Reading a nanobody interface with an SRPBCC protein

The starting design is a nanobody that lays its CDR3 loop between the strands and helices of its target, an SRPBCC domain-containing protein from Microcella. CDR1 sits alongside, while CDR2 meets a polar edge. All structures and outcomes here are computed, and none is measured.

Target sequence: MTVIDVQKDTTALTLTFVAEFDAPVDRVWQLWADPRKLERWWGPPEWPATFTRHELHEGGTVNYHMTGPDGTIAGGWWTVTAVDAPRMLAFDDGFADDDGQPHPDMPVTSAVVTLEPVVEGRTRQTLVSTFPSLEVLEQLVGMGMEEGMRQAMSQADAILAEG

Starting nanobody: QVQLVESGGGLVQPGGSLRLSCAASRSFLELAHSGWYRQAPGKERESVASHKGSGSTKYADSVKGRFTISRDNAKNTVYLQMNSLKPEDTAVYYCTTIWTILPSHSWGQGTQVTVSS

Structure prediction before any mutation:
């Protein structure tokens, strides 16, 4: 089981995912830093992701879309707010319109990813997502955010198993 | 918890109609692209119809002209109007949603549609 803990904090407005991977920190970092790996786990299997812009540095822009089996796309964007490779990545995370631009009326969340070695060849990843309001937190959780992230982490684990 | 609930399935004669509903609890359906999938016994799950938050729709060739997906954001509900039903439409129909913030894909438990004489 890759995800070992999920914590919702309605006071801090956070959702925290703790995962452990059977891989060293540098390899887990590549799940985020290599867009060809990131796109293999960021979207669910039925809606594979394509990363079209991946500027992983402070102030950088990330753009992606997920494509359904009928060709329908759902777009997203990040603005990278901090990078301390290979241990930490922080970004704002939002909805994009069909042109890849931030959707002005959609919520924006913040995410901080940290990686730490726990033993030889094993890494703990902590992802903390912070929401702009309790309403947004409860709505995104109600749409299945926890189950989606568990699936994404399972896909990431399979990538790491490829060696 | 996943909060998608499908309803409206049942037994219907060939040529009949059904309207499926997929109620989301408290959600911004405008944040999500929604869809209907179906799975017949012994077959793979297939996409039937999809609805983008912007209003665009797509349909599988096998249902074009017979099925219509629609959305009522005030009720947090996605509908599938199924007309001119055929025995080959018999399946469990699932509602799905997808969004991109910490991307997630949700499924309901499904509603059975049976088309037979």
């Amino acid at each position: 089981m890759t995800v070992i803990d999920v914590q919702k904090d309605t006071t801090a407005l956070t959702l925290t995912f703790v995962a452990e991977f059977d891989a060293p920190v540098d390899r887990v970092w590549q799940l985020w830093a290599d867009p060809r790996k990131l796109e293999r786990w960021w979207g669910p299997p039925e809606w594979p992701a394509t990363f079209t812009r991946h500027e992983l540095h402070e102030g950088g822009t990330v753009n992606y879309h997920m494509t359904g089996p009928d060709g329908t796309i759902a777009g997203g964007w990040w603005t990278v707010t901090a990078v301390d490779a290979p241990r930490m990545l922080a970004f704002d995370d939002g909805f994009a319109d069909d042109d890849g631009q931030p959707h002005p009326d959609m919520p924006v969340t913040s995410a901080v990813v940290t990686l730490e070695p726990v033993v030889e060849g094993r890494t703990r990843q902590t992802l903390v997502s912070t929401f702009p309001s309790l309403e947004v937190l409860e709505q995104l959780v109600g749409m299945g955010m926890e189950e989606g992230m568990r699936q994404a982490m399972s896909q990431a684990d399979a990538i790491l198993a490829e060696g | 918890q996943v909060q998608l609930v499908e309803s409206g399935g049942g037994l219907v004669q060939p040529g009949g109609s059904l309207r499926l509903s997929c109620a989301a609890s408290r959600s911004f359906l405008e944040l999500a692209h929604s869809g209907w999938y179906r799975q017949a016994p012994g077959k793979e799950r297939e996409s039937v119809a999809s609805h983008k938050g912007s209003g665009s729709t797509k349909y599988a060739d096998s249902v074009k002209g017979r099925f219509t997906i629609s959305r009522d954001n005030a009720k947090n509900t996605v509908y599938l109007q199924m007309n001119s039903l055929k025995p080959e439409d018999t399946a469990v129909y699932y509602c799905t949603t997808i969004w991109t913030i910490l991307p997630s894909h949700s499924w309901g438990q499904g509603t059975q549609v049976t088309v037979s004489s």

Numbering runs sequentially along each chain, without an antibody numbering scheme. Each design makes one edit to the binder and is compared with the best design so far.

Problem: Binder A32, in CDR1, only grazes target M143. What does A to F at position 32 do?

Solution: The edit is predicted to be helpful and is carried forward. The ring rests against target F95, L140 and M143, probably covering greasy surface that alanine cannot reach.

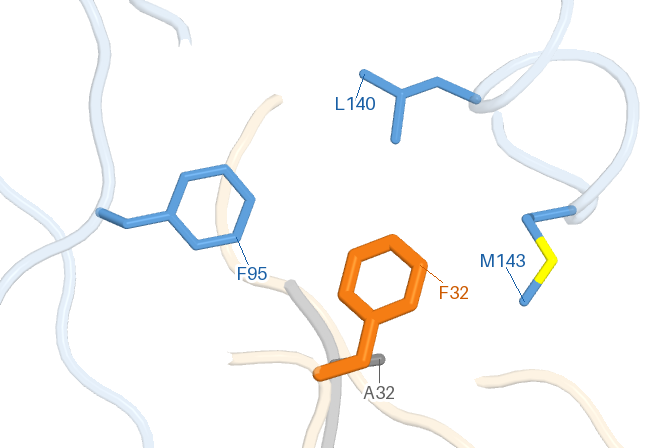
A to F at position 32 beside target F95, L140 and M143, with the old side chain gray, the new one orange and target residues blue. Only one of the repeated predictions is pictured each time, with dashes for its possible hydrogen bonds; the description keeps to bonds found in a majority of the models.

Problem: Binder L102, in CDR3, touches target W42, L127, M145 and M149, and its backbone hydrogen-bonds to D93. How does L to A at position 102 fare?

Solution: It is predicted to be very harmful. No reliable binding arrangement emerges, which suggests that the loop needs leucine to fill this hydrophobic pocket.

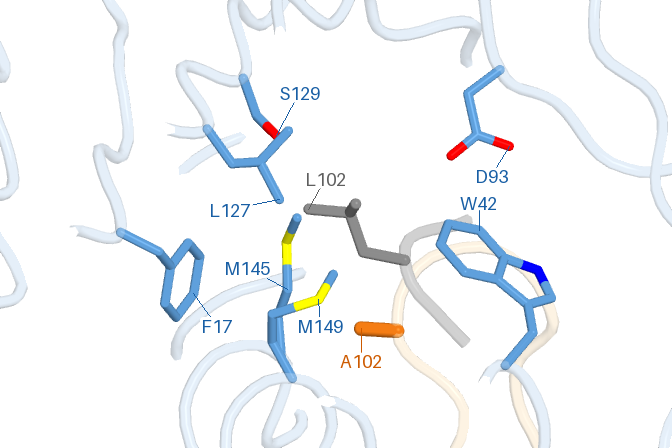
L to A at position 102, with target W42, L127, M145 and M149.

Problem: Binder I101, in CDR3, lies against target D93, G94, F95 and T109. What follows from I to P at position 101?

Solution: The prediction is a harmful edit. Proline keeps the first three contacts but loses T109, and binder T100 loses its backbone hydrogen bond to target Y64. The rigid ring may distort the loop.

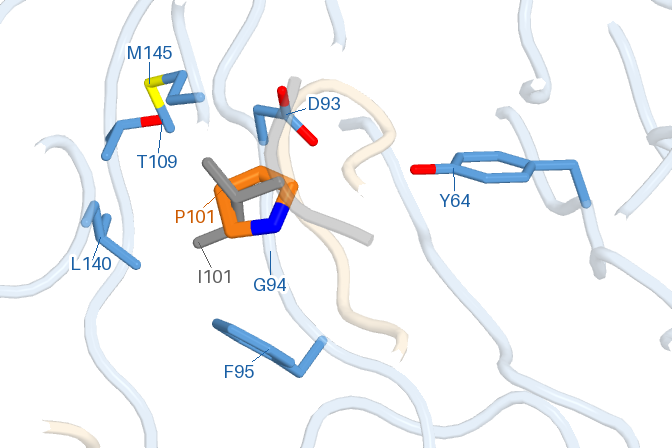
I to P at position 101, with target D93, G94, F95 and T109.

Problem: Binder S104, in CDR3, just brushes target P44, G144 and G148. What about S to P at position 104?

Solution: This is predicted to be severely harmful, and the nanobody cannot be placed with confidence. Proline restricts the backbone, perhaps ruling out a bend the loop needs.

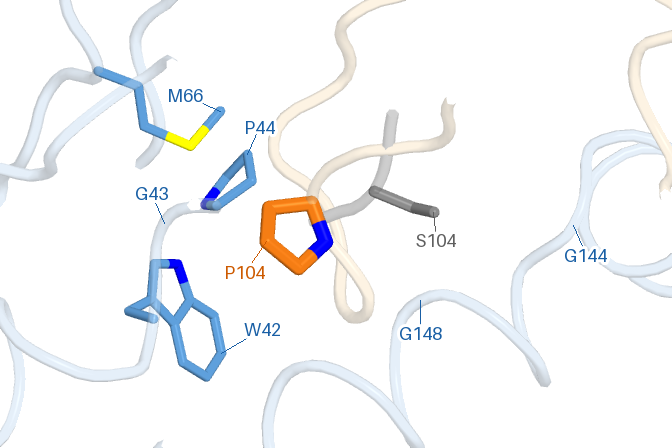
S to P at position 104, with target P44, G144 and G148.

Problem: Binder T97, at the start of CDR3, touches target M143. Does T to L at position 97 matter?

Solution: It is predicted to be harmless, with no clear gain, so threonine stays. Leucine meets the same methionine, and its extra bulk apparently adds little.

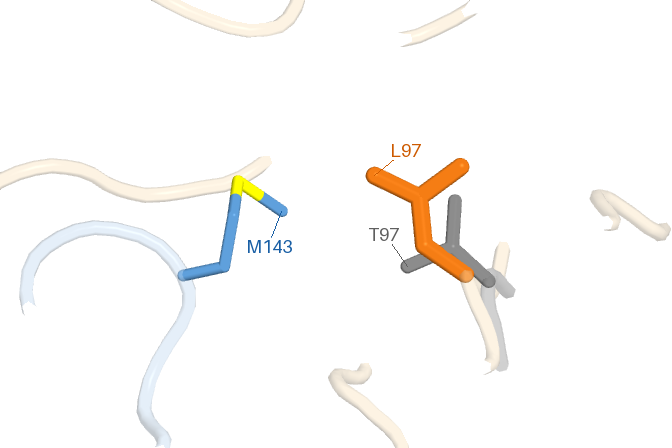
T to L at position 97, with target M143.

Problem: Binder S50, in CDR2, hydrogen-bonds to target D70 and T72. What comes of S to F at position 50?

Solution: The predicted effect is neutral, and serine stays. Phenylalanine gives up both bonds but leans on target W47, so aromatic packing may offset the loss.

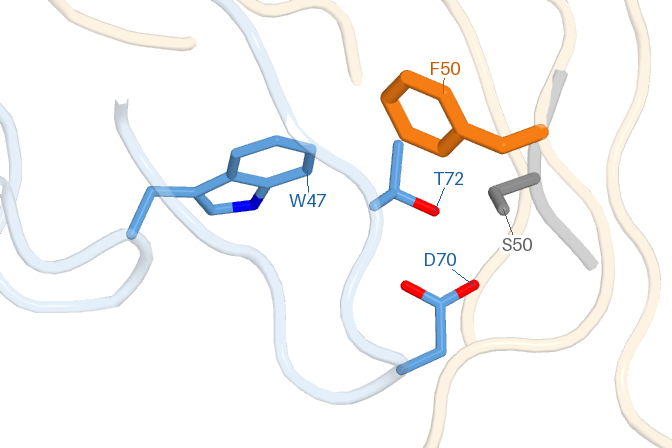
S to F at position 50, with target W47, D70 and T72.

Problem: Binder P103, in CDR3, nestles against target W42, G43 and M66. How does P to L at position 103 turn out?

Solution: The edit is predicted to be very harmful, leaving no dependable model of the complex. Leucine may be too large, or the loop may need proline's fixed backbone.

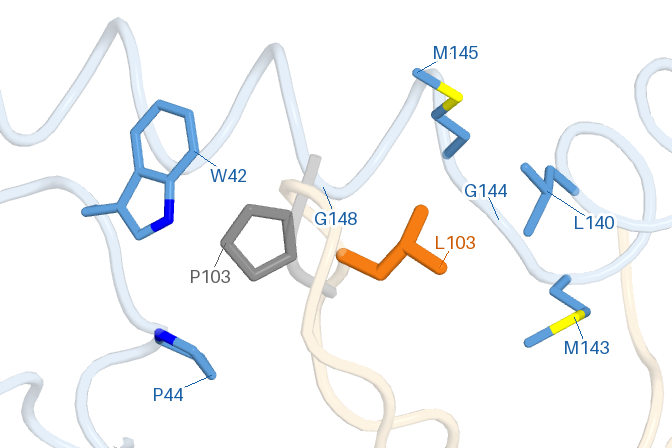
P to L at position 103, with target W42, P44, G144 and M145.

Problem: With binder P103 still against target W42, G43 and M66, what does the smaller substitution, P to A at position 103, do?

Solution: It too is predicted to be very harmful, with no trustworthy placement. Bulk alone cannot explain both results, so proline's ring probably sets the loop's shape and fit.

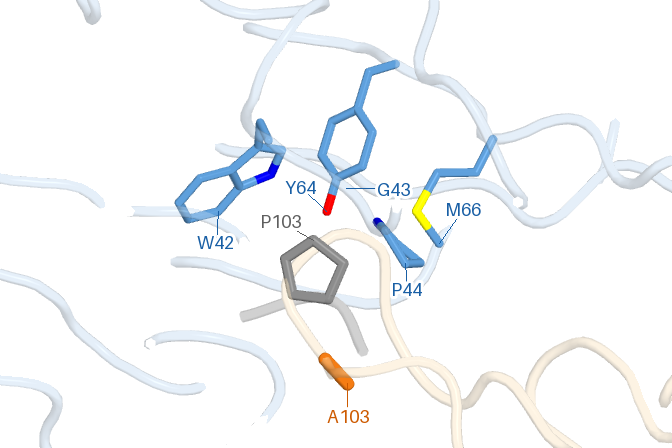
P to A at position 103, laid onto the earlier design's pose, with target W42, G43 and M66.

Problem: Binder K52, in CDR2, touches target T72, hydrogen-bonds to the I73 backbone and forms a salt bridge with D98. What is the effect of K to I at position 52?

Solution: A harmful one is predicted. Isoleucine keeps only the T72 contact. Lacking a charged amine, it can make neither polar interaction, which likely explains the decline.

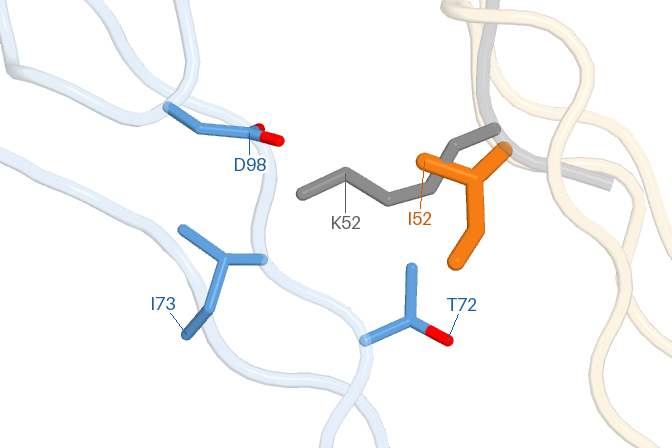
K to I at position 52, with target T72, I73 and D98.

Problem: Binder T100, in CDR3, touches target Y64, M66, A74 and G75. It hydrogen-bonds to the G75 backbone and, through its own backbone, to Y64. What happens with T to K at position 100?

Solution: This is predicted to be highly harmful, and no convincing complex results. A long, charged side chain probably cannot fit where threonine's short hydroxyl-bearing one does.

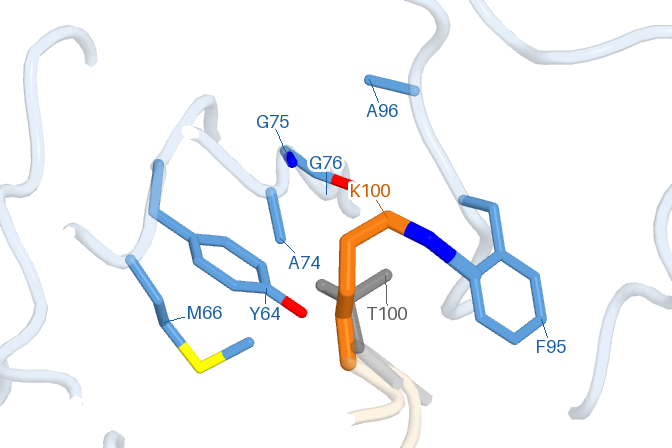
T to K at position 100, with target Y64, M66, A74 and G75.

Problem: Binder S104 still only skims target P44, G144 and G148. How does S to T at position 104 compare?

Solution: It is predicted to be harmless but no better, so it is set aside. Threonine sits more closely against target G144 and G148. There seems to be room for a methyl group, but little reward.

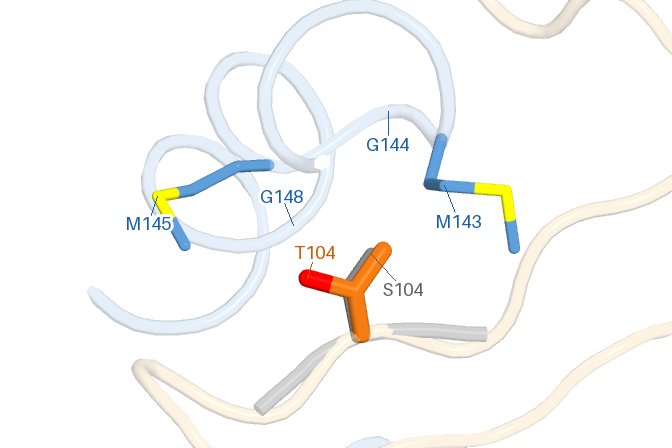
S to T at position 104, with target G144 and G148.

Problem: Given those same light contacts of binder S104, what does S to G at position 104 do?

Solution: The edit is predicted to be helpful and joins F32 in the best design so far. Glycine only grazes target P44, while binder I101 gains a contact with target M145. Backbone freedom may let the loop settle, consistent with threonine changing little and proline faring badly.

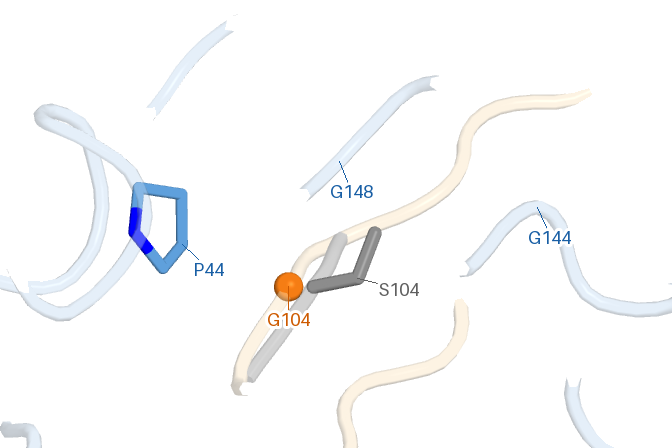
S to G at position 104, with target P44, G144 and G148.

Problem: Binder W99, in CDR3, spans target F95, M143, G144 and M145. What results from W to A at position 99?

Solution: The prediction is that it is very harmful. Alanine retains only F95, so the broad indole ring likely anchors the loop to this nonpolar patch.

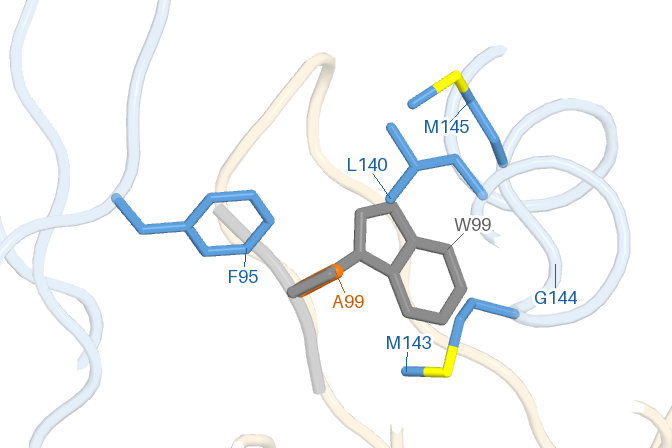
W to A at position 99, with target F95, M143, G144 and M145.

Problem: Binder F32 rests on target F95, L140 and M143. What does the reversal, F to A at position 32, do now?

Solution: It is predicted to be harmless, though without benefit, so F32 stays. Alanine again only grazes target M143. The contacts do not explain why losing the ring costs so little. Its earlier benefit is therefore uncertain, or may matter less once binder G104 is present.

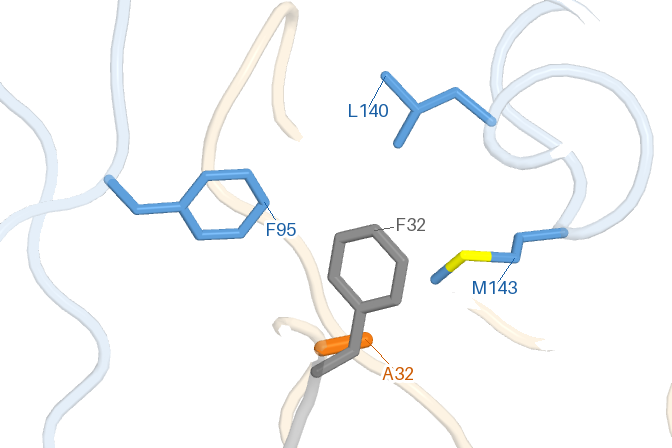
F to A at position 32, with target F95, L140 and M143.

Problem: Binder H33, in CDR1, touches target A74. How does H to Y at position 33 perform?

Solution: It is predicted to be very helpful and is carried forward. Tyrosine lies against target W47 and T72. Elsewhere, binder F28 gains target F95 and M106, and binder L4 gains M143, which binder F32 and T97 lose. The larger ring may both add aromatic packing and reseat CDR1.

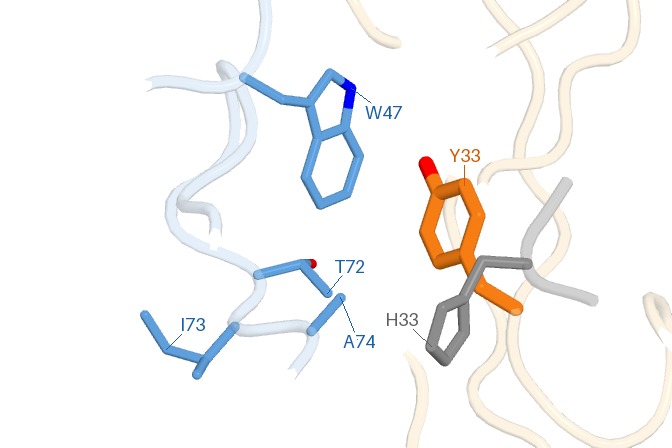
H to Y at position 33, with target W47, T72 and A74.

Problem: Binder I101 now touches target D93, G94, F95 and L140. What about I to L at position 101?

Solution: This is predicted to be very harmful. Leucine trades target G94 and L140 for P107 and T109, and binder F28 loses target F95 and L140. Since proline also fares worse, the site seems to need isoleucine's branching near the backbone, beyond mere hydrophobicity.

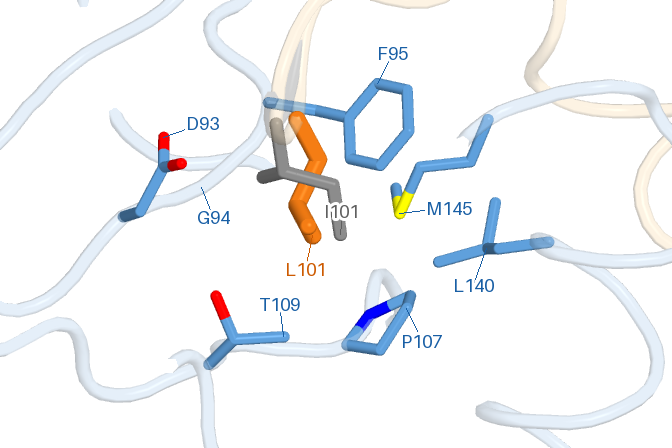
I to L at position 101, with target D93, G94, F95, P107, T109 and L140.

The best design overall carries F32, Y33 and G104. It is predicted to be far better than the start, with a confidently modelled interface.

Final nanobody: QVQLVESGGGLVQPGGSLRLSCAASRSFLELFYSGWYRQAPGKERESVASHKGSGSTKYADSVKGRFTISRDNAKNTVYLQMNSLKPEDTAVYYCTTIWTILPGHSWGQGTQVTVSS

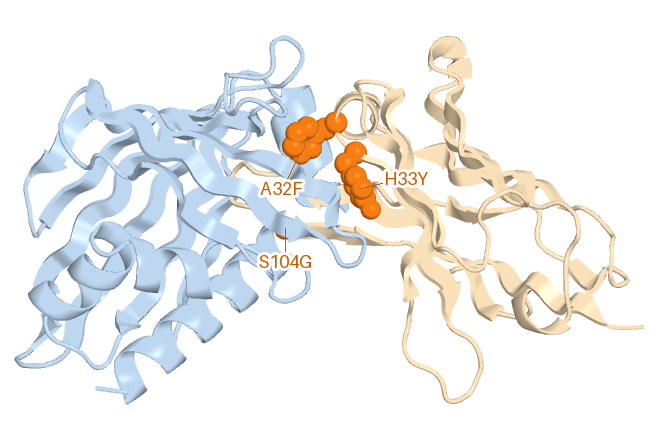
The whole final complex, with the target pale blue, the binder pale orange and side chains that differ from the start as orange spheres.

The predictions favor a precisely shaped CDR3. Binder position 99 wants a broad aromatic against target F95 and M143 to M145, and position 100 a small polar residue beside target G75. Isoleucine suits 101, a pocket-filling leucine 102, proline 103 and flexible glycine 104. Outside that loop, they favor tyrosine at 33 against target W47 and T72, and lysine at 52 facing target D98. The value of phenylalanine at 32 is less certain, and positions 50 and 97 tolerate the substitutions tried. They argue against shrinking 99 or 102, putting a long charged residue at 100, replacing I101 or P103, stiffening 104 with proline, or making 52 nonpolar.